Client: What is the target, and where does the binder sit?

Consultant: It is a GTP cyclohydrolase from Lactobacillaceae, possibly just one domain. The site combines an acidic stretch of helix, the loop after it and a strand bearing hydrophobic side chains.

Client: The target sequence is MFESNHARYASYGTVAALPGEMIDAVWQIIDDDLQGLFPLANLLTFKLHNNQGQTTFEYVQTDDDQEVTLRAGFDTQFGYTPELPATVLAYDDGDSQIILLPSETAEH

The starting nanobody is QVQLQESGGGLVQAGGSLRLSCAASGNVSGLKSQGWYRQAPGKEREFVAAIFRGEKTVYADSVKGRFTISRDNAKNTVYLQMNSLKPEDTAVYYCASNKQQYWGQGTQVTVSS

A model of the two together, with the target as the first chain:
């Protein structure tokens, strides 16, 4: 899942809500920090947190009972604002990969 | 390709300590994150600890406060310091990385009561 040789997109809501460099940071976390080290499901959850004025992406992994099994925070130098979405998702359907908002999951 | 070699397992009494090593060799270019998994007999392989870019660490709840992951980049080696060992920690320990393709043989840790 999430191999970087597949087509990658961001949803309309994501492009409207996140600067492009933050969208790129989500892909970088997947490729450089998560890939190979964790078994990746087809849907990944990232929570955005205010870390003293900068944004931290928290990867959250759950089991089949939706119990949290892992939390991993990835600090960035990007400024945090309250307009940022609280959660972004990454979804891999086997052919293409998209970063989207939770409100957009019905379309995928 | 990168090769990962686990070592440092053994038999220890409950409350004791062990230090596991994971030496990486081969094409270590692009090696950014590394970690440990374990598998007890009859159970699925489970996450133990990881160290990411920038030396950020994460631990499974069952080992927090007892285990410490660290890395020596000059030696391309990751360590797992395991303190206050319990019989429940008995398992084969496997190292992992962001360049991993196959699981290795692992190193056996046995904690007697």
């Amino acid at each position: 899942m999430f191999e970087s040789n597949h087509a990658r997109y961001a949803s309309y809501g994501t492009v409207a809500a996140l600067p492009g460099e933050m969208i790129d940071a989500v892909w970088q976390i997947i490729d450089d920090d998560l890939q190979g080290l964790f078994p990746l499901a087809n849907l990944l959850t990232f929570k955005l947190h205010n870390n003293q004025g900068q944004t931290t992406f928290e990867y959250v992994q759950t089991d089949d009972d939706q119990e949290v099994t892992l939390r991993a925070g990835f600090d960035t130098q990007f400024g945090y604002t309250p307009e940022l979405p609280a959660t972004v998702l990454a979804y891999d359907d086997g052919d293409s990969q998209i970063i989207l908002l939770p409100s957009e999951t019905a379309e995928h | 390709q990168v090769q990962l070699q686990e070592s440092g397992g053994g038999l220890v009494q409950a409350g004791g300590s062990l230090r596991l090593s994971c030496a990486a060799s081969g094409n270590v270019s692009g090696l950014k994150s590394q970690g440990w998994y374990r598998q007890a007999p009859g159970k699925e392989r489970e996450f133990v600890a990881a160290i990411f870019r920038g030396e950020k660490t994460v631990y499974a709840d069952s080992v927090k406060g007892r285990f410490t992951i660290s890395r020596d980049n000059a030696k391309n080696t990751v360590y797992l310091q395991m303190n206050s060992l319990k019989p429940e920690d008995t398992a084969v320990y496997y190292c992992a990385s962001n360049k991993q393709q196959y699981w290795g043989q692992g190193t056996q840790v046995t904690v007697s009561s």

What holds them together?

Consultant: Both the structures and the binding outcomes here are predicted by computation; none is measured. Numbering runs sequentially along each chain, without an antibody scheme. The binder's Lys32, Ser33 and Arg53 meet the target's Asp32 and Asp33, while its Phe47, Phe52 and Val58 cover hydrophobic ground. Binder Tyr37 hydrogen-bonds to the backbone of target Leu37.

Client: What does Ser33Lys do?

Consultant: Predicted binding is weaker. This CDR1 serine hydrogen-bonds to the backbone of target Asp33. Lysine might seem suited to an acidic patch, yet this mutant has no reliable placement on the target.

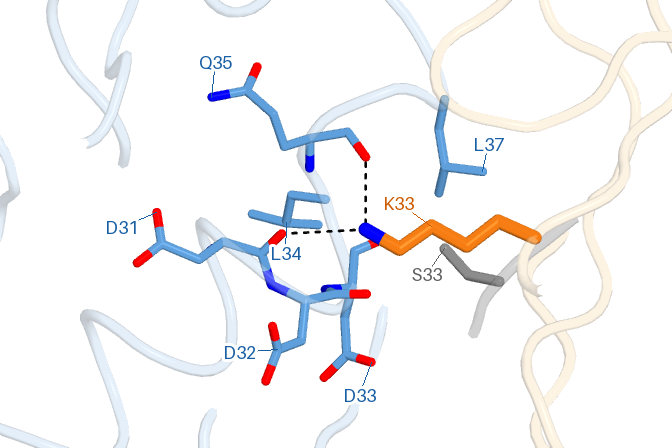
Ser33Lys near target Asp32 and Asp33, with the old side chain gray, the new one orange and target residues blue. These views use one predicted model apiece and draw its polar contacts as dashes; the text goes by what most predictions agree on, which may be fewer bonds.

Client: And Asn98Asp, in CDR3?

Consultant: It ranks lower. The asparagine only grazes target Asp32 and the Gln35 to Leu37 loop. The mutant's position is uncertain, but repulsion from Asp32 is plausible.

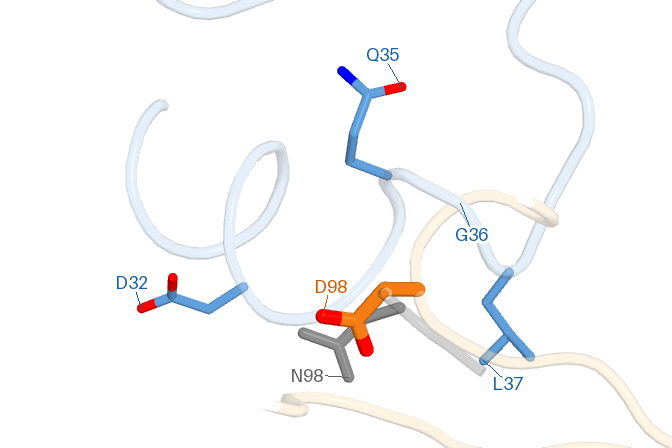
Asn98Asp overlaid on the earlier pose, near target Asp32, Gln35, Gly36 and Leu37.

Client: How does Lys99Asn fare?

Consultant: Predicted binding is reduced, and the pose becomes doubtful. This CDR3 lysine has no lasting contact with the target, so contacts don't explain the drop.

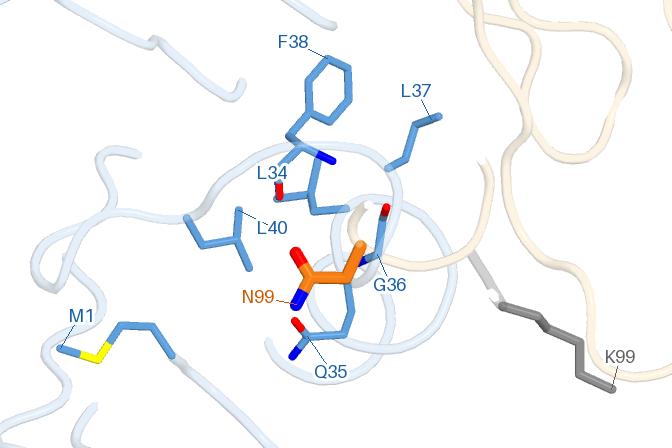
Lys99Asn overlaid on the earlier pose, near target Gln35, Gly36 and Leu37.

Client: What about Ala50Asp, in CDR2?

Consultant: It ranks about level, though without a dependable pose. The alanine lightly brushes target Leu37 and Phe38, which offer no obvious partner for a charge. The starting design remains the running best.

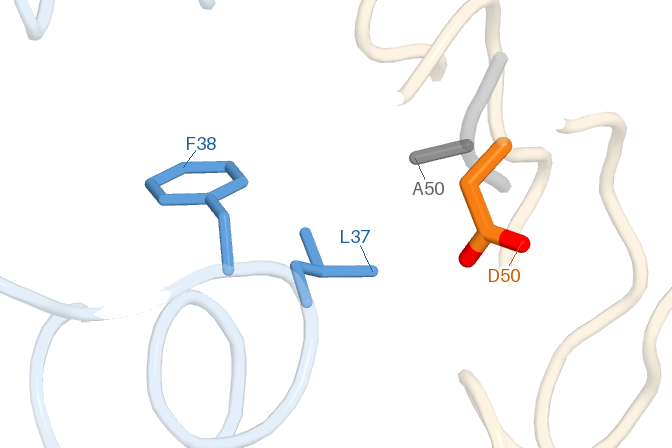
Ala50Asp beside target Leu37 and Phe38.

Client: Ser33His?

Consultant: Predicted binding is weaker, with no clear docking position. A ring may fit poorly where the small serine reaches the backbone of target Asp33.

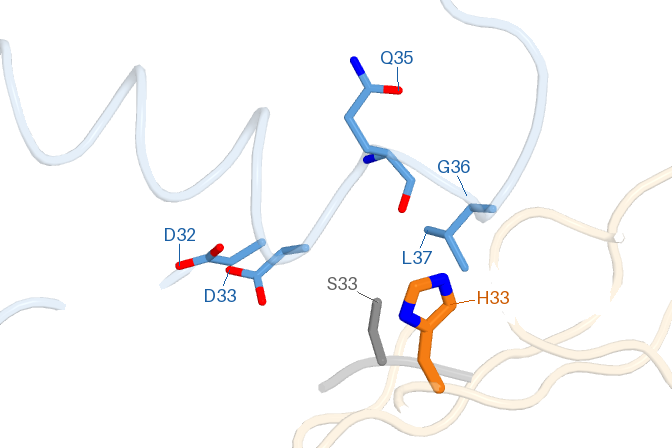
Ser33His near target Asp32, Asp33 and Gln35.

Client: Take Lys32Gln + Gln34Met + Asn98His.

Consultant: The mutant ranks lower, and its placement is unresolved. Binder Lys32's salt bridge to target Asp32 needs a charge that glutamine lacks, while the other original residues only skim the target. No substitution can be blamed individually.

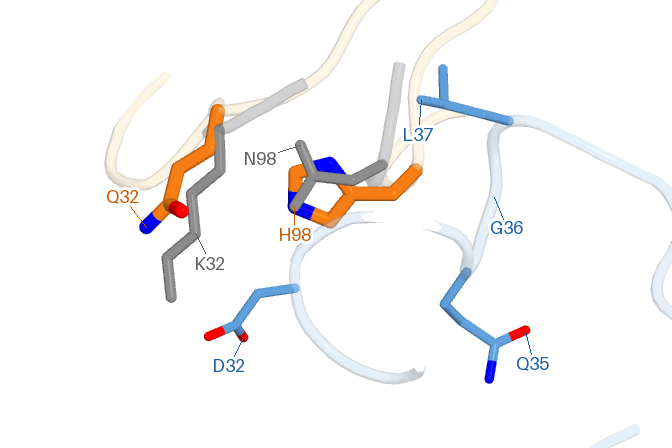
Asn98His and Lys32Gln with target Asp32, Gln35, Gly36 and Leu37.

Client: What happens with Lys32His?

Consultant: Predicted binding is essentially unchanged, so it isn't kept. Histidine still rests against target Asp32, without the salt bridge. Binder Asn98 gains a hydrogen bond to that aspartate's backbone and Lys56 reaches target Asp75, while Val58 leaves target Ala72. The gains may offset the losses.

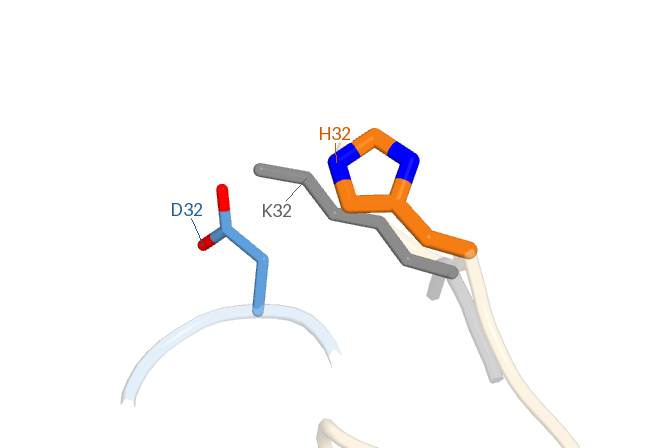
Lys32His beside target Asp32.

Client: And Arg53Lys?

Consultant: Predicted binding is reduced. This CDR2 arginine touches target Gln28 and forms salt bridges with Asp32 and Asp33. Lysine keeps the charge but yields no trustworthy pose, suggesting that arginine's reach and broad, branched tip matter.

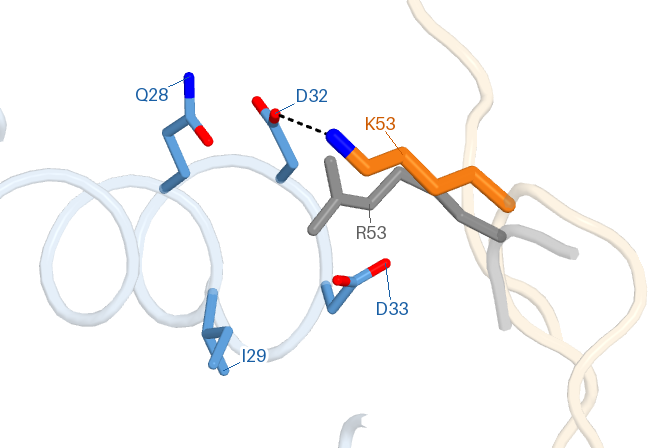
Arg53Lys with target Gln28, Asp32 and Asp33.

Client: How about Ser33Phe + Phe52Pro + Ser97Gly?

Consultant: That ranks lower, with an uncertain pose. It removes the hydrogen-bonding serine at 33, a CDR2 ring spanning target Asp33, Leu37, Phe38, Ala72 and Phe74, and a CDR3 serine grazing Gly36 and Leu37. Proline and glycine could also disturb the loops, but these effects can't be separated.

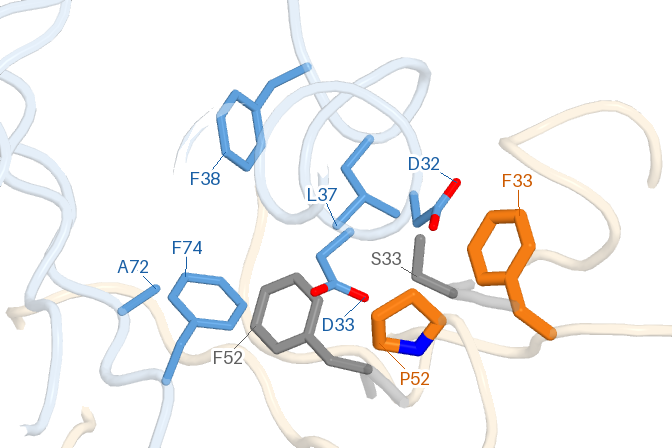
Phe52Pro and Ser33Phe with target Asp33, Leu37, Phe38 and Phe74.

Client: Phe52Trp?

Consultant: Weaker binding is predicted, and no convincing arrangement emerges. The larger ring may crowd the space among target Leu37, Phe38 and Phe74.

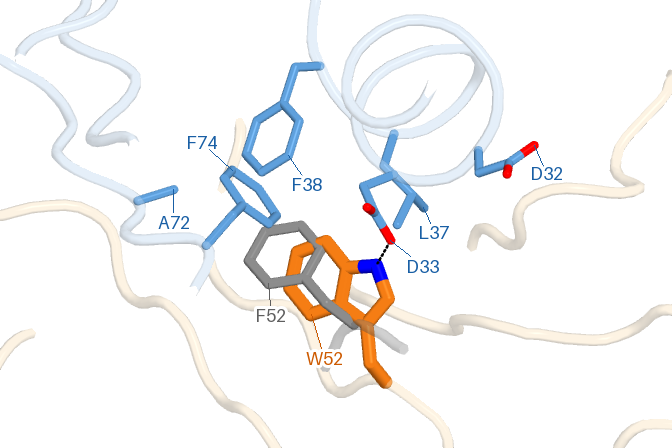
Phe52Trp near target Leu37, Phe38, Ala72 and Phe74.

Client: What does Val58Tyr do?

Consultant: It ranks lower. This CDR2 valine lies against Ala72 on the target's strand. Tyrosine may be too bulky there, although the mutant's pose is too uncertain to tell.

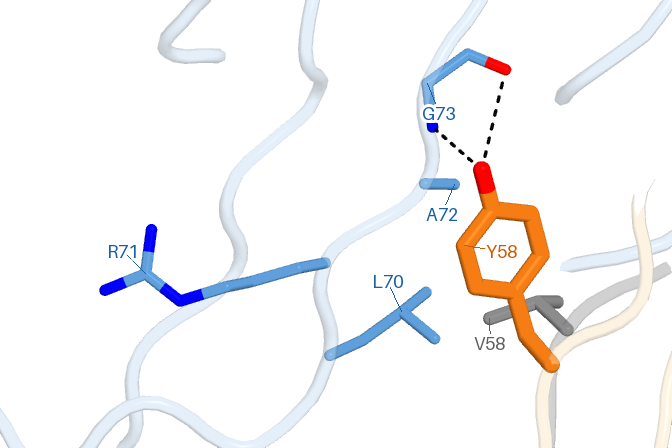
Val58Tyr beside target Leu70, Arg71 and Ala72.

Client: And Lys32Ser + Phe52Leu + Gln101Glu?

Consultant: Predicted binding is about the same. Serine trades the salt bridge for a hydrogen bond to target Asp32's backbone. Leucine keeps target Phe38, Ala72 and Phe74 but lets go of Asp33 and Leu37. Binder Arg53 lies less closely against target Asp32, and CDR3 position 101 stays clear of the interface. The starting design is still the running best.

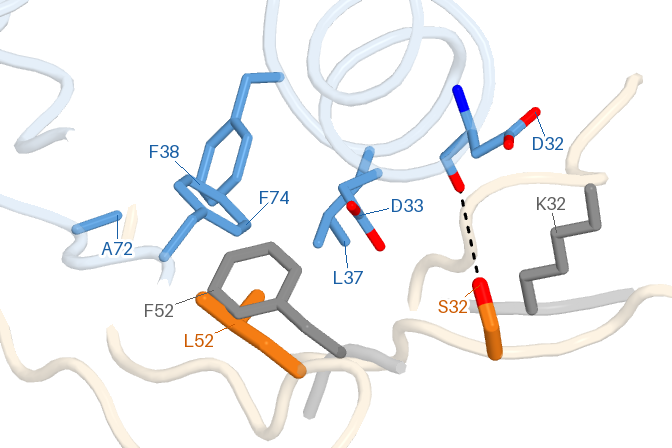
Phe52Leu and Lys32Ser with target Asp32, Phe38, Ala72 and Phe74.

Client: What about Ser33Lys + Phe52Leu + Val58Ile?

Consultant: Predicted binding is far stronger, making this the running best. The nanobody shifts. Its Lys33 hydrogen-bonds to the backbone of target Asp32, Asp33 and Gln35, as suits an amine among carbonyl oxygens. Leu52 touches only target Asp33 and Leu37, while Ile58 spreads across Leu70, Ala72 and Phe74.

Binder Ala50 now meets target Leu37, Lys56 meets Phe74, and Asp61 forms a backbone-to-backbone hydrogen bond with Thr69. Binder Lys32 loses its salt bridge, and Arg53 eases away from target Asp32. Since Ser33Lys alone ranks lower, the substitutions probably cooperate, perhaps through the shift. None earns sole credit.

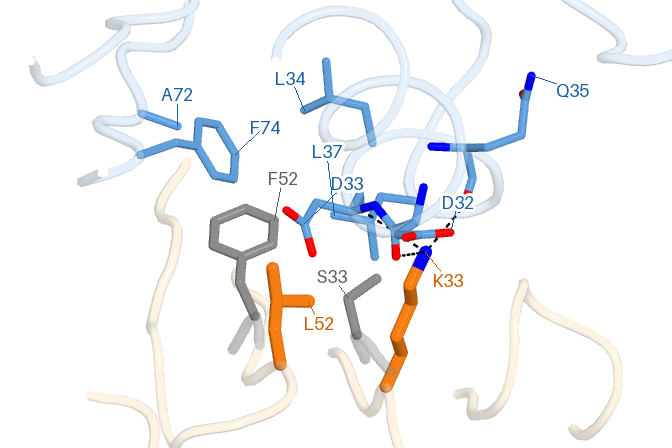
Ser33Lys and Phe52Leu with target Asp32, Asp33, Gln35 and Leu37.

Client: On that background, Lys33His + Asn98Asp + Gln101Arg?

Consultant: It ranks below the running best. Histidine keeps the hydrogen bond to target Asp32's backbone but loses those to Asp33 and Gln35. Positions 98 and 101 make no stable contact before or after, so losing lysine is the likeliest cause, though it isn't isolated.

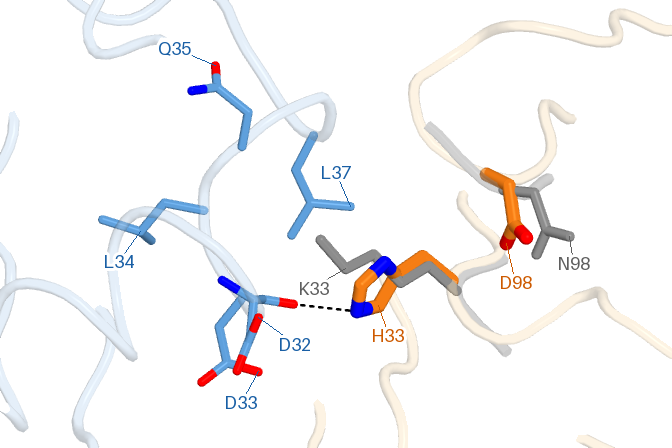
Lys33His and Asn98Asp near target Asp32, Asp33 and Gln35.

Client: And Lys99Asn on the running best?

Consultant: Predicted binding is improved, and the substitution is carried forward. Both side chains lie against target Gly36, so the contacts don't explain the gain. The same change hurts the starting design's ranking, which suggests its value depends on the pose.

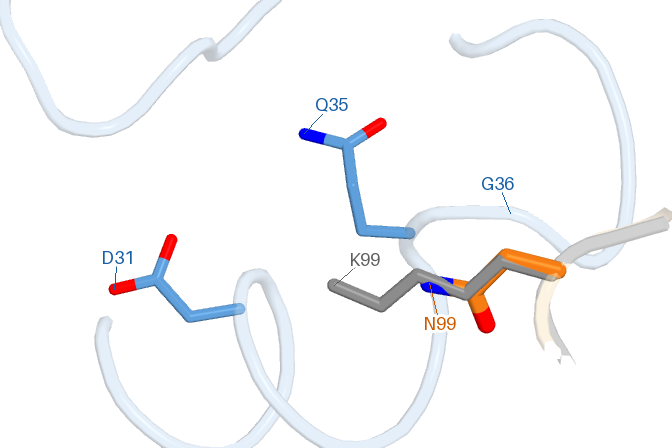
Lys99Asn near target Gln35 and Gly36.

Client: What does Ala50Val do on top of that?

Consultant: It ranks higher and becomes the running best. Valine keeps alanine's contact with target Leu37, while binder Leu52 gives up its own. The larger, branched side chain probably fills that hydrophobic space more snugly.

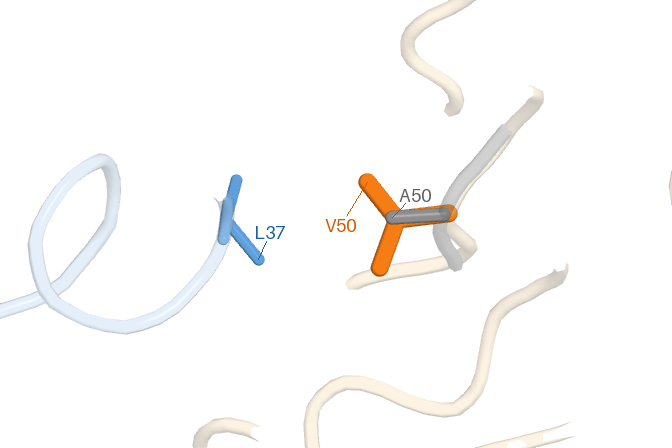
Ala50Val beside target Leu37.

Client: Which design is best overall?

Consultant: The one carrying Ser33Lys + Ala50Val + Phe52Leu + Val58Ile + Lys99Asn. It ranks far above the start, with a confidently predicted interface.

Its sequence is QVQLQESGGGLVQAGGSLRLSCAASGNVSGLKKQGWYRQAPGKEREFVAVILRGEKTIYADSVKGRFTISRDNAKNTVYLQMNSLKPEDTAVYYCASNNQQYWGQGTQVTVSS

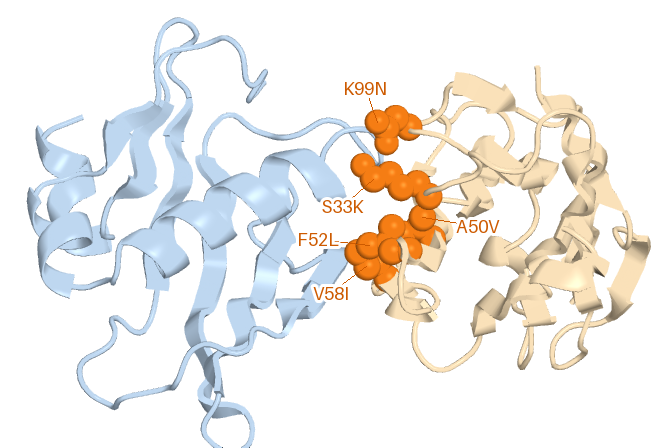
The whole final complex, with the target pale blue, the binder pale orange and side chains that differ from the start as orange spheres.

Client: So what does this target want from a binder?

Consultant: At the acidic helix, the predictions favor Arg53 for a salt bridge to target Asp33, and Lys33 for hydrogen bonds to the backbone of Asp32 and Gln35, provided it comes with Leu52 and Ile58. They favor moderately sized aliphatic side chains nearby: Val50 against target Leu37, Leu52 against Asp33, and Ile58 on Leu70 and Ala72. Framework Phe47 covers target Phe38 and Leu70, and Asn99 rests by Gly36.

Exposed backbone offers further grip. Binder Tyr37 and Gln100 hydrogen-bond to the target's loop, and Lys56, Asp61 and Lys64 to its strand, though no mutant tests these positions.

The predictions argue against tryptophan at 52, tyrosine at 58, histidine at 33, lysine at 53 and aspartate at 98. Most of that evidence comes from the starting design, and positions 33 and 99 show that a substitution can rank differently once other residues change.